# Shaping a helical minibinder for a response regulator domain

A phenylalanine, following two leucines near the start of a helix, is the most distinctive residue at this site. The target is a response regulatory domain-containing protein from unclassified Acidobacteriota, possibly just one domain of it.

Target sequence: MEKQQPRFLAAVQDLLFVAKITAAAKRVGVAVEFVSEENRLLEKTEFSPSVVILDFNNSQFDPIALVRKLKAKPPQRQVQIIGYLSHVQQDLNREAHKAGCDLVLPRSVFSKNLDELLRQRSCHLPSSDSPGCLPDTVHDGRDQ

The starting binder, 85 residues long: DNGDDDDDEEERYEFYQKLFLELRELDDPGVERFERIVDALMEIYDRLEEEGEDSEEIERRIQRMFAFALMRFLERVRRRRRRRQ

Structure prediction before any mutation:
């Protein structure tokens, strides 16, 4: 059936990572919205499936509490959370997993794999050799 | 860094916001060049963490290097735009 590209939301304020995510999003062909307030993030995840990128370091809010709030929502608000943190923070890593974060990565692993992370969670990746993995099949009504 | 970090952080934030807006106007090759700068800084960050340096010291060093590299990068972009006119 039809697959929809989820909303990409980033709870990230560190300029270096904002720049990295922006560059990767442009290269992959997805739109990423940067959200600086917890209430705005919770509101934006209510209406459609979302992928949330969460910086566990230097946050102005409590990222563990945010993960719990996002994962407490009913199943029809499917939220995937990709968090990153310093590789030396093993206790925080364990807490993030316990709170329900779907993927917890060291900063370097996140930054090195960012294109692939975005691409894997996008149904309409620009790298698809078949440009209409959805439109051509649906538009032509291919019965095969 | 002393006891005046709050004022310096606000000024750095405003500075980065202006530079970030200029970066949004980059074409695809410009974005790729910018990303290589970011990747290099992230590698330095990782090495400093592995060496056990203090997180505040690392962050301050990286921010200074980023600001410097970003300013040099944008100056080259502006020079190329001027030559094309």
């Amino acid at each position: 059936m039809e697959k929809q590209q989820p909303r990409f939301l980033a709870a990230v304020q560190d300029l270096l990572f904002v720049a990295k995510i922006t560059a990767a999003a442009k290269r992959v062909g997805v739109a990423v919205e940067f959200v600086s307030e917890e209430n705005r993030l919770l509101e934006k995840t209510e209406f459609s499936p979302s992928v949330v990128i969460l910086d566990f370091n230097n946050s102005q809010f409590d990222p563990i509490a945010l993960v719990r709030k996002l994962k407490a929502k009913p199943p029809q608000r499917q939220v995937q959370i990709i968090g990153y943190l310093s590789h030396v923070q093993q206790d925080l890593n364990r807490e993030a997993h316990k709170a329900g974060c779907d993927l917890v990565l060291p900063r370097s692993v996140f930054s090195k794999n960012l294109d692939e992370l975005l691409r894997q969670r996008s149904c309409h990746l620009p790298s698809s050799d078949s440009p209409g993995c959805l439109p051509d099949t649906v538009h032509d009504g291919r019965d095969q | 860094d002393n006891g005046d970090d709050d004022d310096d952080e606000e000024e750095r934030y405003e500075f980065y916001q202006k530079l970030f807006l200029e970066l949004r106007e980059l074409d695809d090759p410009g974005v790729e060049r910018f990303e290589r700068i970011v990747d290099a800084l992230m590698e330095i960050y990782d090495r400093l963490e592995e060496e056990g340096e203090d997180s505040e010291e690392i962050e301050r060093r990286i921010q200074r290097m980023f600001a410097f590299a970003l300013m040099r990068f944008l100056e080259r972009v502006r020079r190329r735009r001027r030559r094309r006119q």

All structures and outcomes here come from computation, and none has been measured. Every replacement is made in the binder, and each design is built from and compared with the template, the best design so far.

## 1. What do Y16R and F34Y do?

The design is inferior by the score. In the template, Tyr16 and Phe34 rest on target Leu15 and Ala19. Both replacements add polarity against nonpolar surface, a possible reason why no reliable pose emerges.

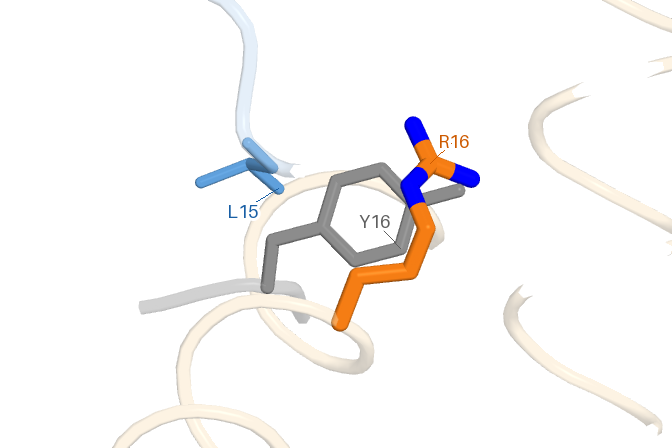
Y16R beside target Leu15, with the old side chain gray, the new one orange and the target's residues blue. Each close-up shows one of several predicted models, with close polar atoms joined by dashes; some don't hold up in repeat predictions, and the text doesn't count them.

## 2. How do E35A, Y45F, E49G and E59D fare?

They bring a predicted loss. The template's Glu35 forms salt bridges with target Lys20 and Arg27, while Tyr45 hydrogen-bonds to target Arg107 and Glu49 to target Ser86 and His87. All those bonding groups go at once, and the binder's placement becomes uncertain.

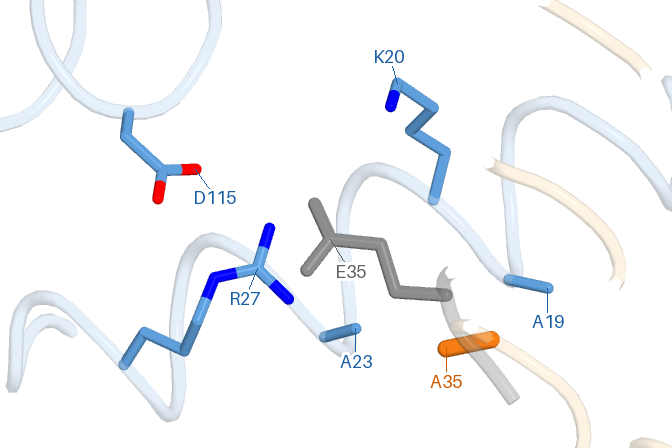
E35A with target Lys20, Ala23 and Arg27.

## 3. What follows from Y16V, F20Y, V38W and D39E?

A predicted loss follows, with no dependable pose. Binder Val38 lies against target Leu16 and Lys20, where tryptophan may be too bulky. However, the contacts with target Leu15, Val18 and Thr22 and a salt bridge to target Lys20 are also at stake.

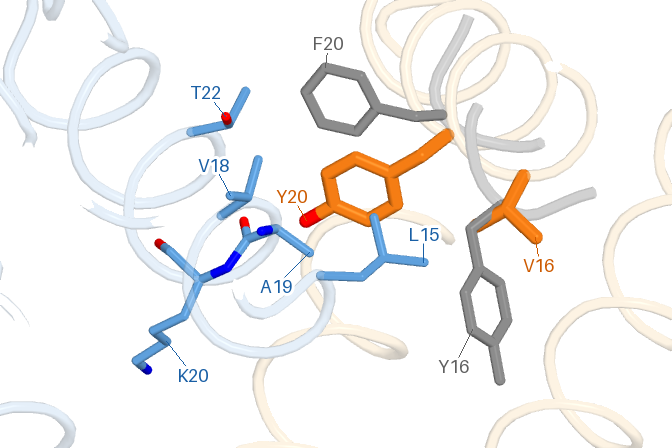
F20Y and Y16V laid onto the earlier pose, with target Leu15, Val18 and Thr22.

## 4. What happens with Y16F and F66V?

By the score, the pair is inferior, and its pose is unresolved. Binder Phe66 covers target Leu15 and Leu16, and the shorter valine may not span both. The hydroxyl of binder Tyr16 goes too, so the cause stays open.

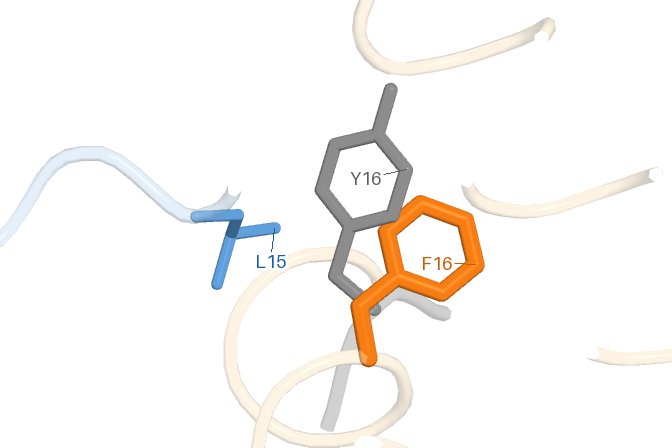
Y16F beside target Leu15.

## 5. How do Y16F, R24N, V31Y and D39M compare?

This design is inferior by the score and cannot be placed reliably. Methionine cannot keep binder Asp39's salt bridge to target Lys20, and tyrosine may crowd target Ala23 where binder Val31 sat. Neither effect is isolated.

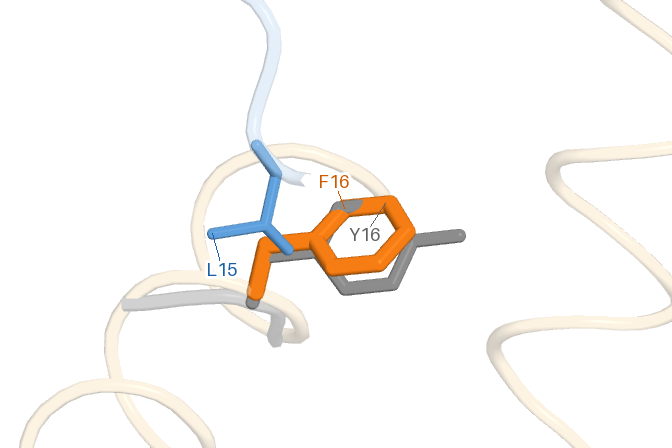
Y16F laid onto the earlier pose, beside target Leu15.

## 6. What comes of R24A and E50M?

The score is essentially unchanged. Binder Ala24 keeps the hydrogen bond to target Lys26, which uses the backbone and needs no arginine. Met50 leans on target His87, which Glu50 only grazed, and the pose shifts to bring binder Phe20 onto target Ala19. These added contacts earn no clear advantage.

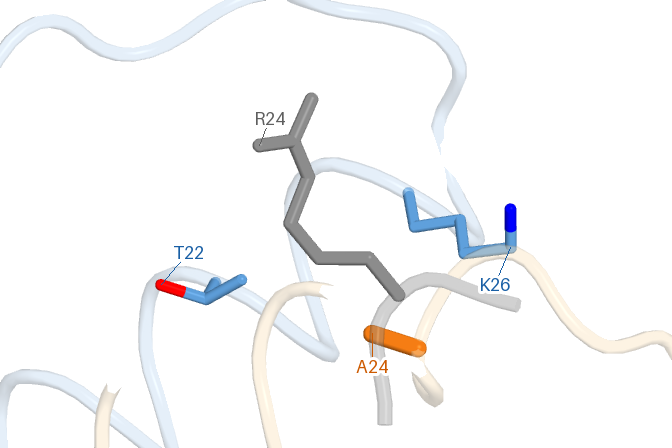
R24A with target Thr22 and Lys26, the old binder laid onto the new pose.

## 7. What does E35R do alone?

It gives a predicted loss, and no convincing pose remains. Binder Glu35 paired with target Lys20 and Arg27. Arginine puts a positive charge between those two positive groups, so repulsion is a likely explanation.

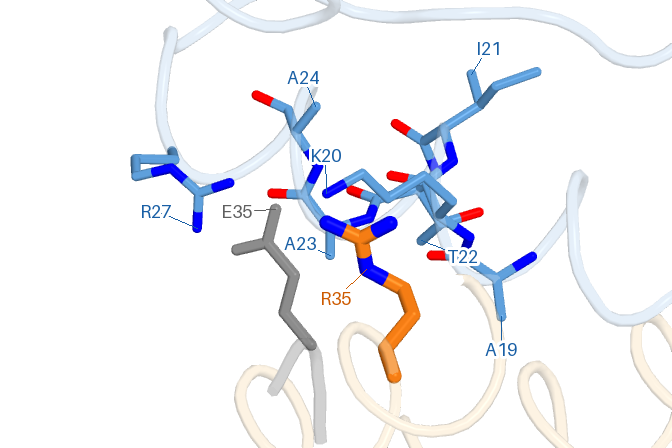
E35R laid onto the earlier pose, with target Lys20, Ala23 and Arg27.

## 8. Where do L23F, E35S, Y45F and D46N lead?

The design is about level by the score, though an uncertain pose makes this weak evidence. Binder Leu23 and Asp46 were peripheral, but the other replacements remove the salt bridges to target Lys20 and Arg27 and a hydrogen bond to target Arg107. The contacts do not explain the tie.

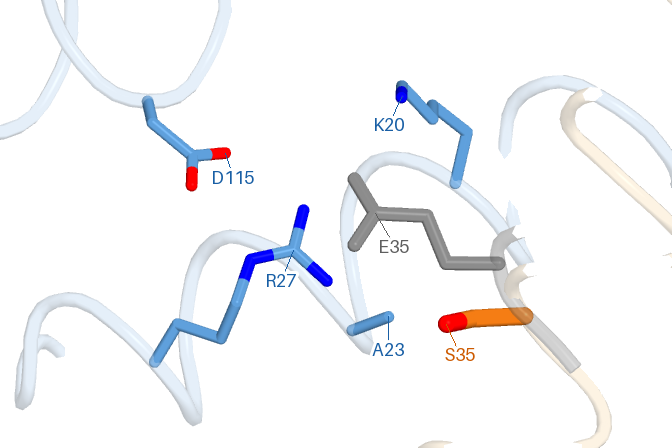
E35S with target Lys20, Ala23 and Arg27.

## 9. What is the effect of E59F?

Neither a gain nor a loss is predicted. Binder Glu59 sits near the like charge of target Asp14, whereas phenylalanine lies against that residue without repulsion. The charge mismatch apparently costs little.

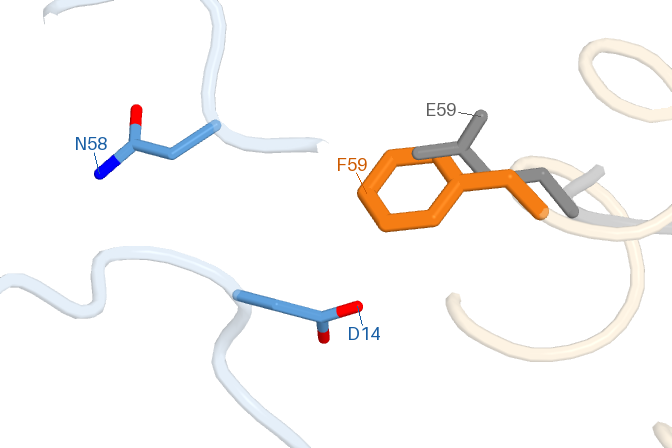
E59F with target Asp14 and Asn58.

## 10. How do E35H, D46P, E50G and F66Y perform?

The result is a predicted loss without a trustworthy pose. Proline and glycine may destabilize the binder's second helix near target His87. The design also gives up the acid facing target Lys20 and Arg27 and adds a hydroxyl near target Leu15 and Leu16.

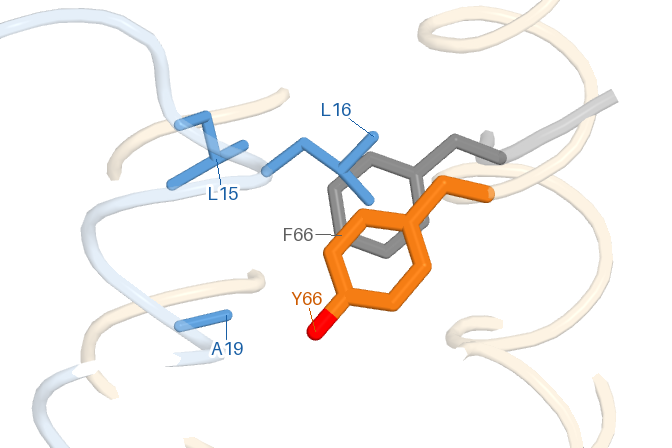
F66Y laid onto the earlier pose, with target Leu15, Leu16 and Ala19.

## 11. What about E35L, M42A, Y45P and F66Y?

The combination is inferior by the score, its placement unclear. Binder Met42 reaches target Leu16, Phe17, Lys20 and Ser111, a span alanine cannot cover. Proline may also bend the helix opposite target Arg107, though any of the replacements could contribute.

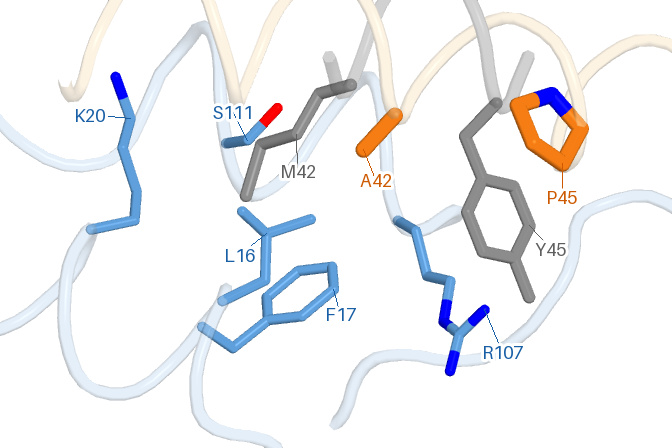
M42A and Y45P laid onto the earlier pose, with target Leu16, Phe17 and Arg107.

## 12. What do D6P, Y16N, E35V and M42L change?

The score hardly moves. Binder position 6 makes no lasting contact either way, and Asn16 only brushes target Gln13 and Leu15. Val35 touches target Arg27 without a salt bridge, while Leu42 retains target Leu16 and Phe17. In this combination, neither Tyr16 nor Glu35 appears indispensable to the binder.

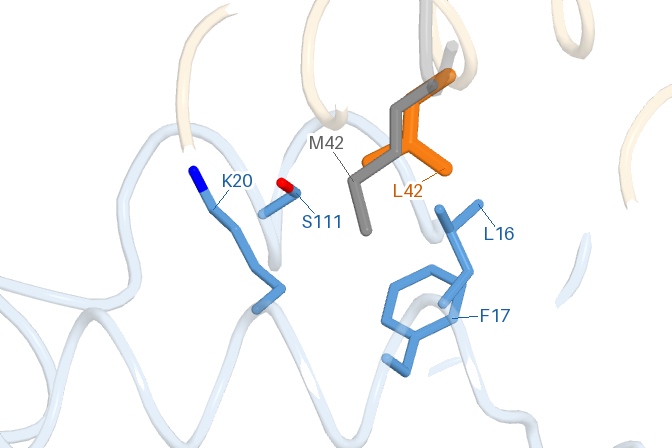
M42L with target Leu16, Phe17, Lys20 and Ser111.

## 13. How does the pair F20H and E35I do?

A loss is predicted, and the pose is in doubt. Histidine is more polar than binder Phe20, which covers target Val18 and Thr22. Since valine was tolerated at binder position 35, suspicion leans toward His20, without proof.

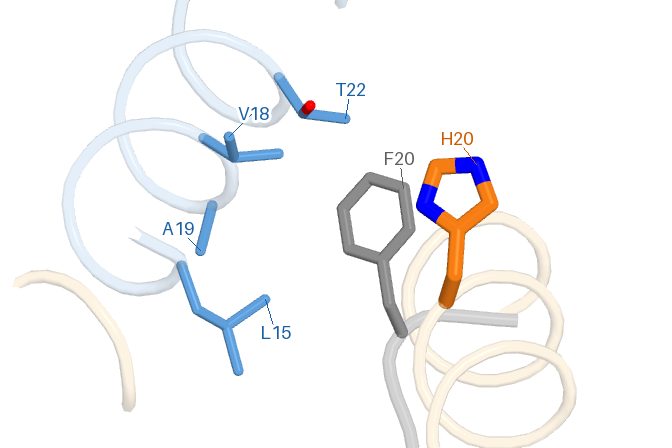
F20H laid onto the earlier pose, with target Val18, Ala19 and Thr22.

## 14. What results from V31E, E32Q, F34V and D39E?

The design matches the template by the score. Binder position 31 trades contact with target Ala23 for a salt bridge to target Lys26. Val34 and Glu39 lose hold of target Ala19 and Lys20, and position 32 stays uninvolved. Binder Tyr13 and Leu23 pick up target Ser36 and Ala19, so the changes may offset one another.

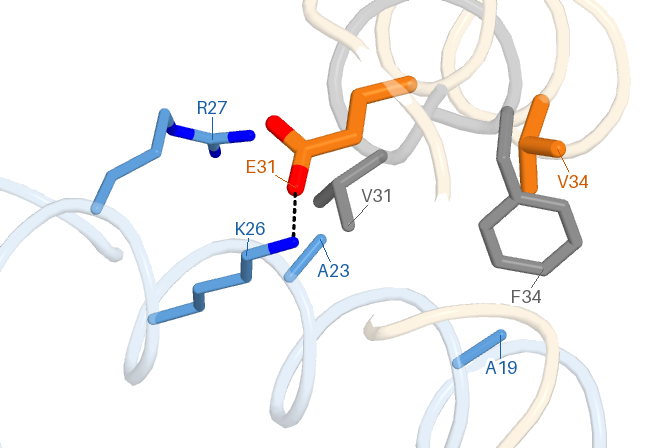
V31E and F34V with target Ala19, Ala23 and Lys26.

## 15. What does F34A do alone?

The design is superior by the score and becomes the template. Binder Ala34 scarcely reaches target Ala19, where the ring used to rest. The pose shifts: binder Leu19 meets target Leu15, and binder Leu23 meets target Val18 and Ala19. Meanwhile, binder Phe20 leaves target Thr22 and binder Met42 leaves target Lys20. Removing the ring may let the neighboring leucines settle onto the target helix.

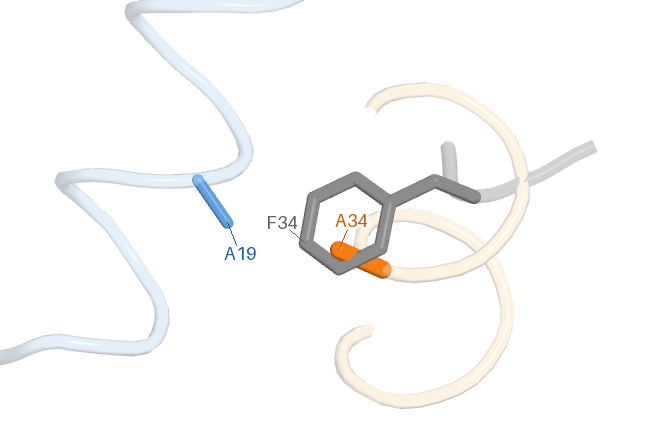
F34A beside target Ala19.

## 16. What is the effect of M42L?

No real change is predicted. In the new template, Met42 contacts target Phe17 and Arg107, whereas leucine contacts target Leu16 and Phe17. Binder Glu59 also moves away from the like charge of target Asp55. Either hydrophobic side chain seems adequate, and methionine stays.

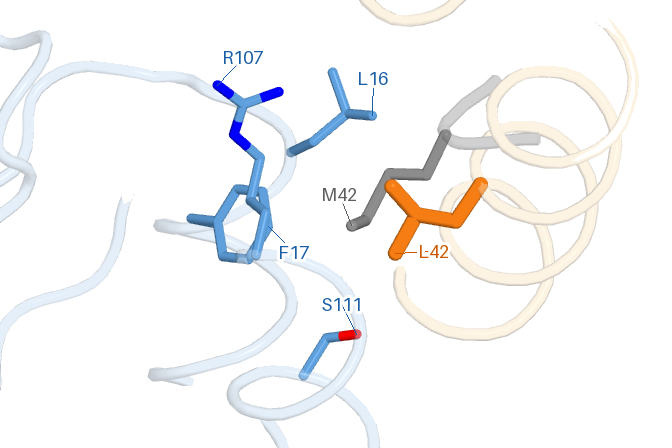
M42L with target Leu16, Phe17 and Arg107.

## 17. How do F20I, V31M, V38I and E43G fare?

They give a large predicted gain, and all are carried into the template. Binder Ile20 keeps target Leu15 and Val18 while exchanging target Phe34 for Ala19. Ile38 moves from target Leu16 to Ala19 and keeps Lys20. Met31 holds target Ala23 and Lys26 but releases Thr22, and position 43 remains out of contact.

Elsewhere, binder Leu23 and Arg24 gain target Thr22, and binder Leu41 gains target Leu16. Binder Leu19, Leu23 and Glu35 lose packing against target Leu15, Val18 and Lys20, respectively. Aliphatic side chains may fit around the small target Ala19 more snugly, but no single replacement can take the credit.

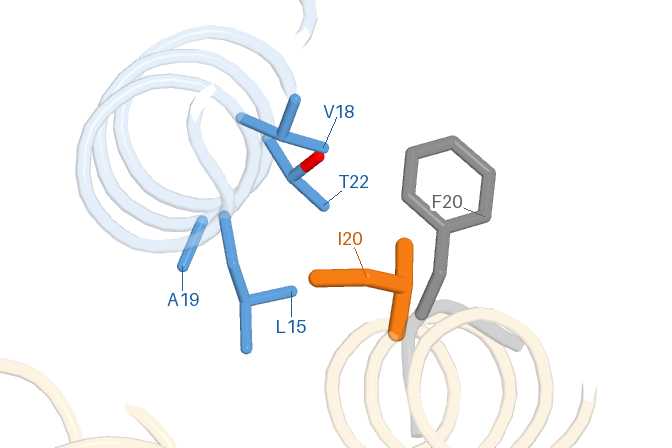
F20I with target Leu15, Val18 and Ala19, the old binder laid onto the new pose.

## 18. What happens with Y45R and E49D?

The pair is superior by the score and is kept. Like the tyrosine, binder Arg45 lies against target Phe17 and Arg107, but it exchanges a hydrogen bond to Arg107 for a nearby like charge. Binder Asp49 keeps the salt bridge to target Arg107 and drops target Ser86 and His87. The acid may ease the repulsion between the arginines, but the contacts do not explain the gain.

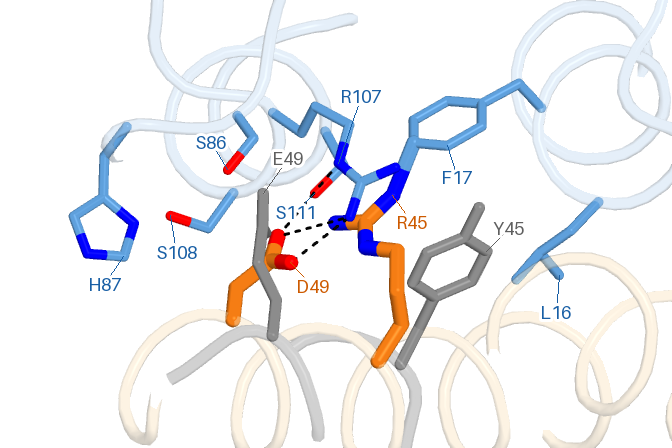
Y45R and E49D with target Phe17, Ser86, His87 and Arg107.

## What this target wants from a binder

The best design carries F20I, V31M, F34A, V38I, E43G, Y45R and E49D. It is far superior to the start by the score, with a confidently predicted interface.

Its sequence: DNGDDDDDEEERYEFYQKLILELRELDDPGMERAERIIDALMGIRDRLDEEGEDSEEIERRIQRMFAFALMRFLERVRRRRRRRQ

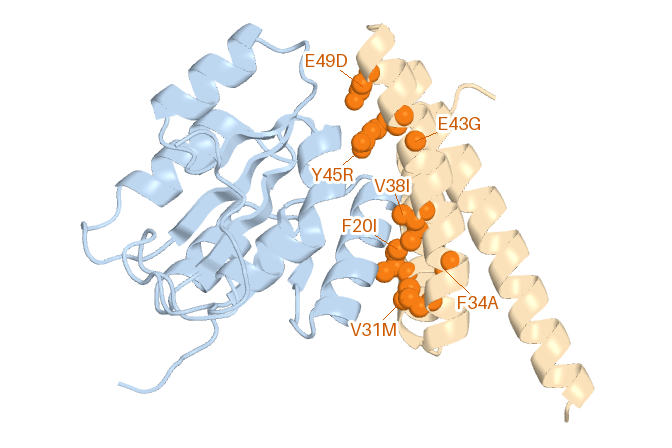
The final complex, target pale blue and binder pale orange, with side chains that differ from the start as orange spheres.

The predictions favor a nonpolar cover over the target helix from Leu15 to Ala23. Binder Ile20, Leu23, Ile38 and Phe66 surround target Ala19, with a small residue preferred at binder position 34. Binder Tyr16, Ile20 and Phe66 cover target Leu15, Leu41 and Met42 meet target Leu16, and Met31 meets target Ala23. Target Phe17 is served by methionine or leucine at binder position 42, alongside Arg45.

Around this core, the favored design sets acids against positive charges: binder Glu35 with target Arg27, Asp39 with target Lys20, and Asp49 and Glu59 with target Arg107. Target Lys26 takes backbone hydrogen bonds from binder positions 24 and 26.

The clearest thing to avoid is arginine at binder position 35. More tentatively, since they were tried only in combinations, the predictions disfavor polar rings at position 20, tryptophan at 38, alanine at 42, proline at 45 or 46, and valine or tyrosine at 66.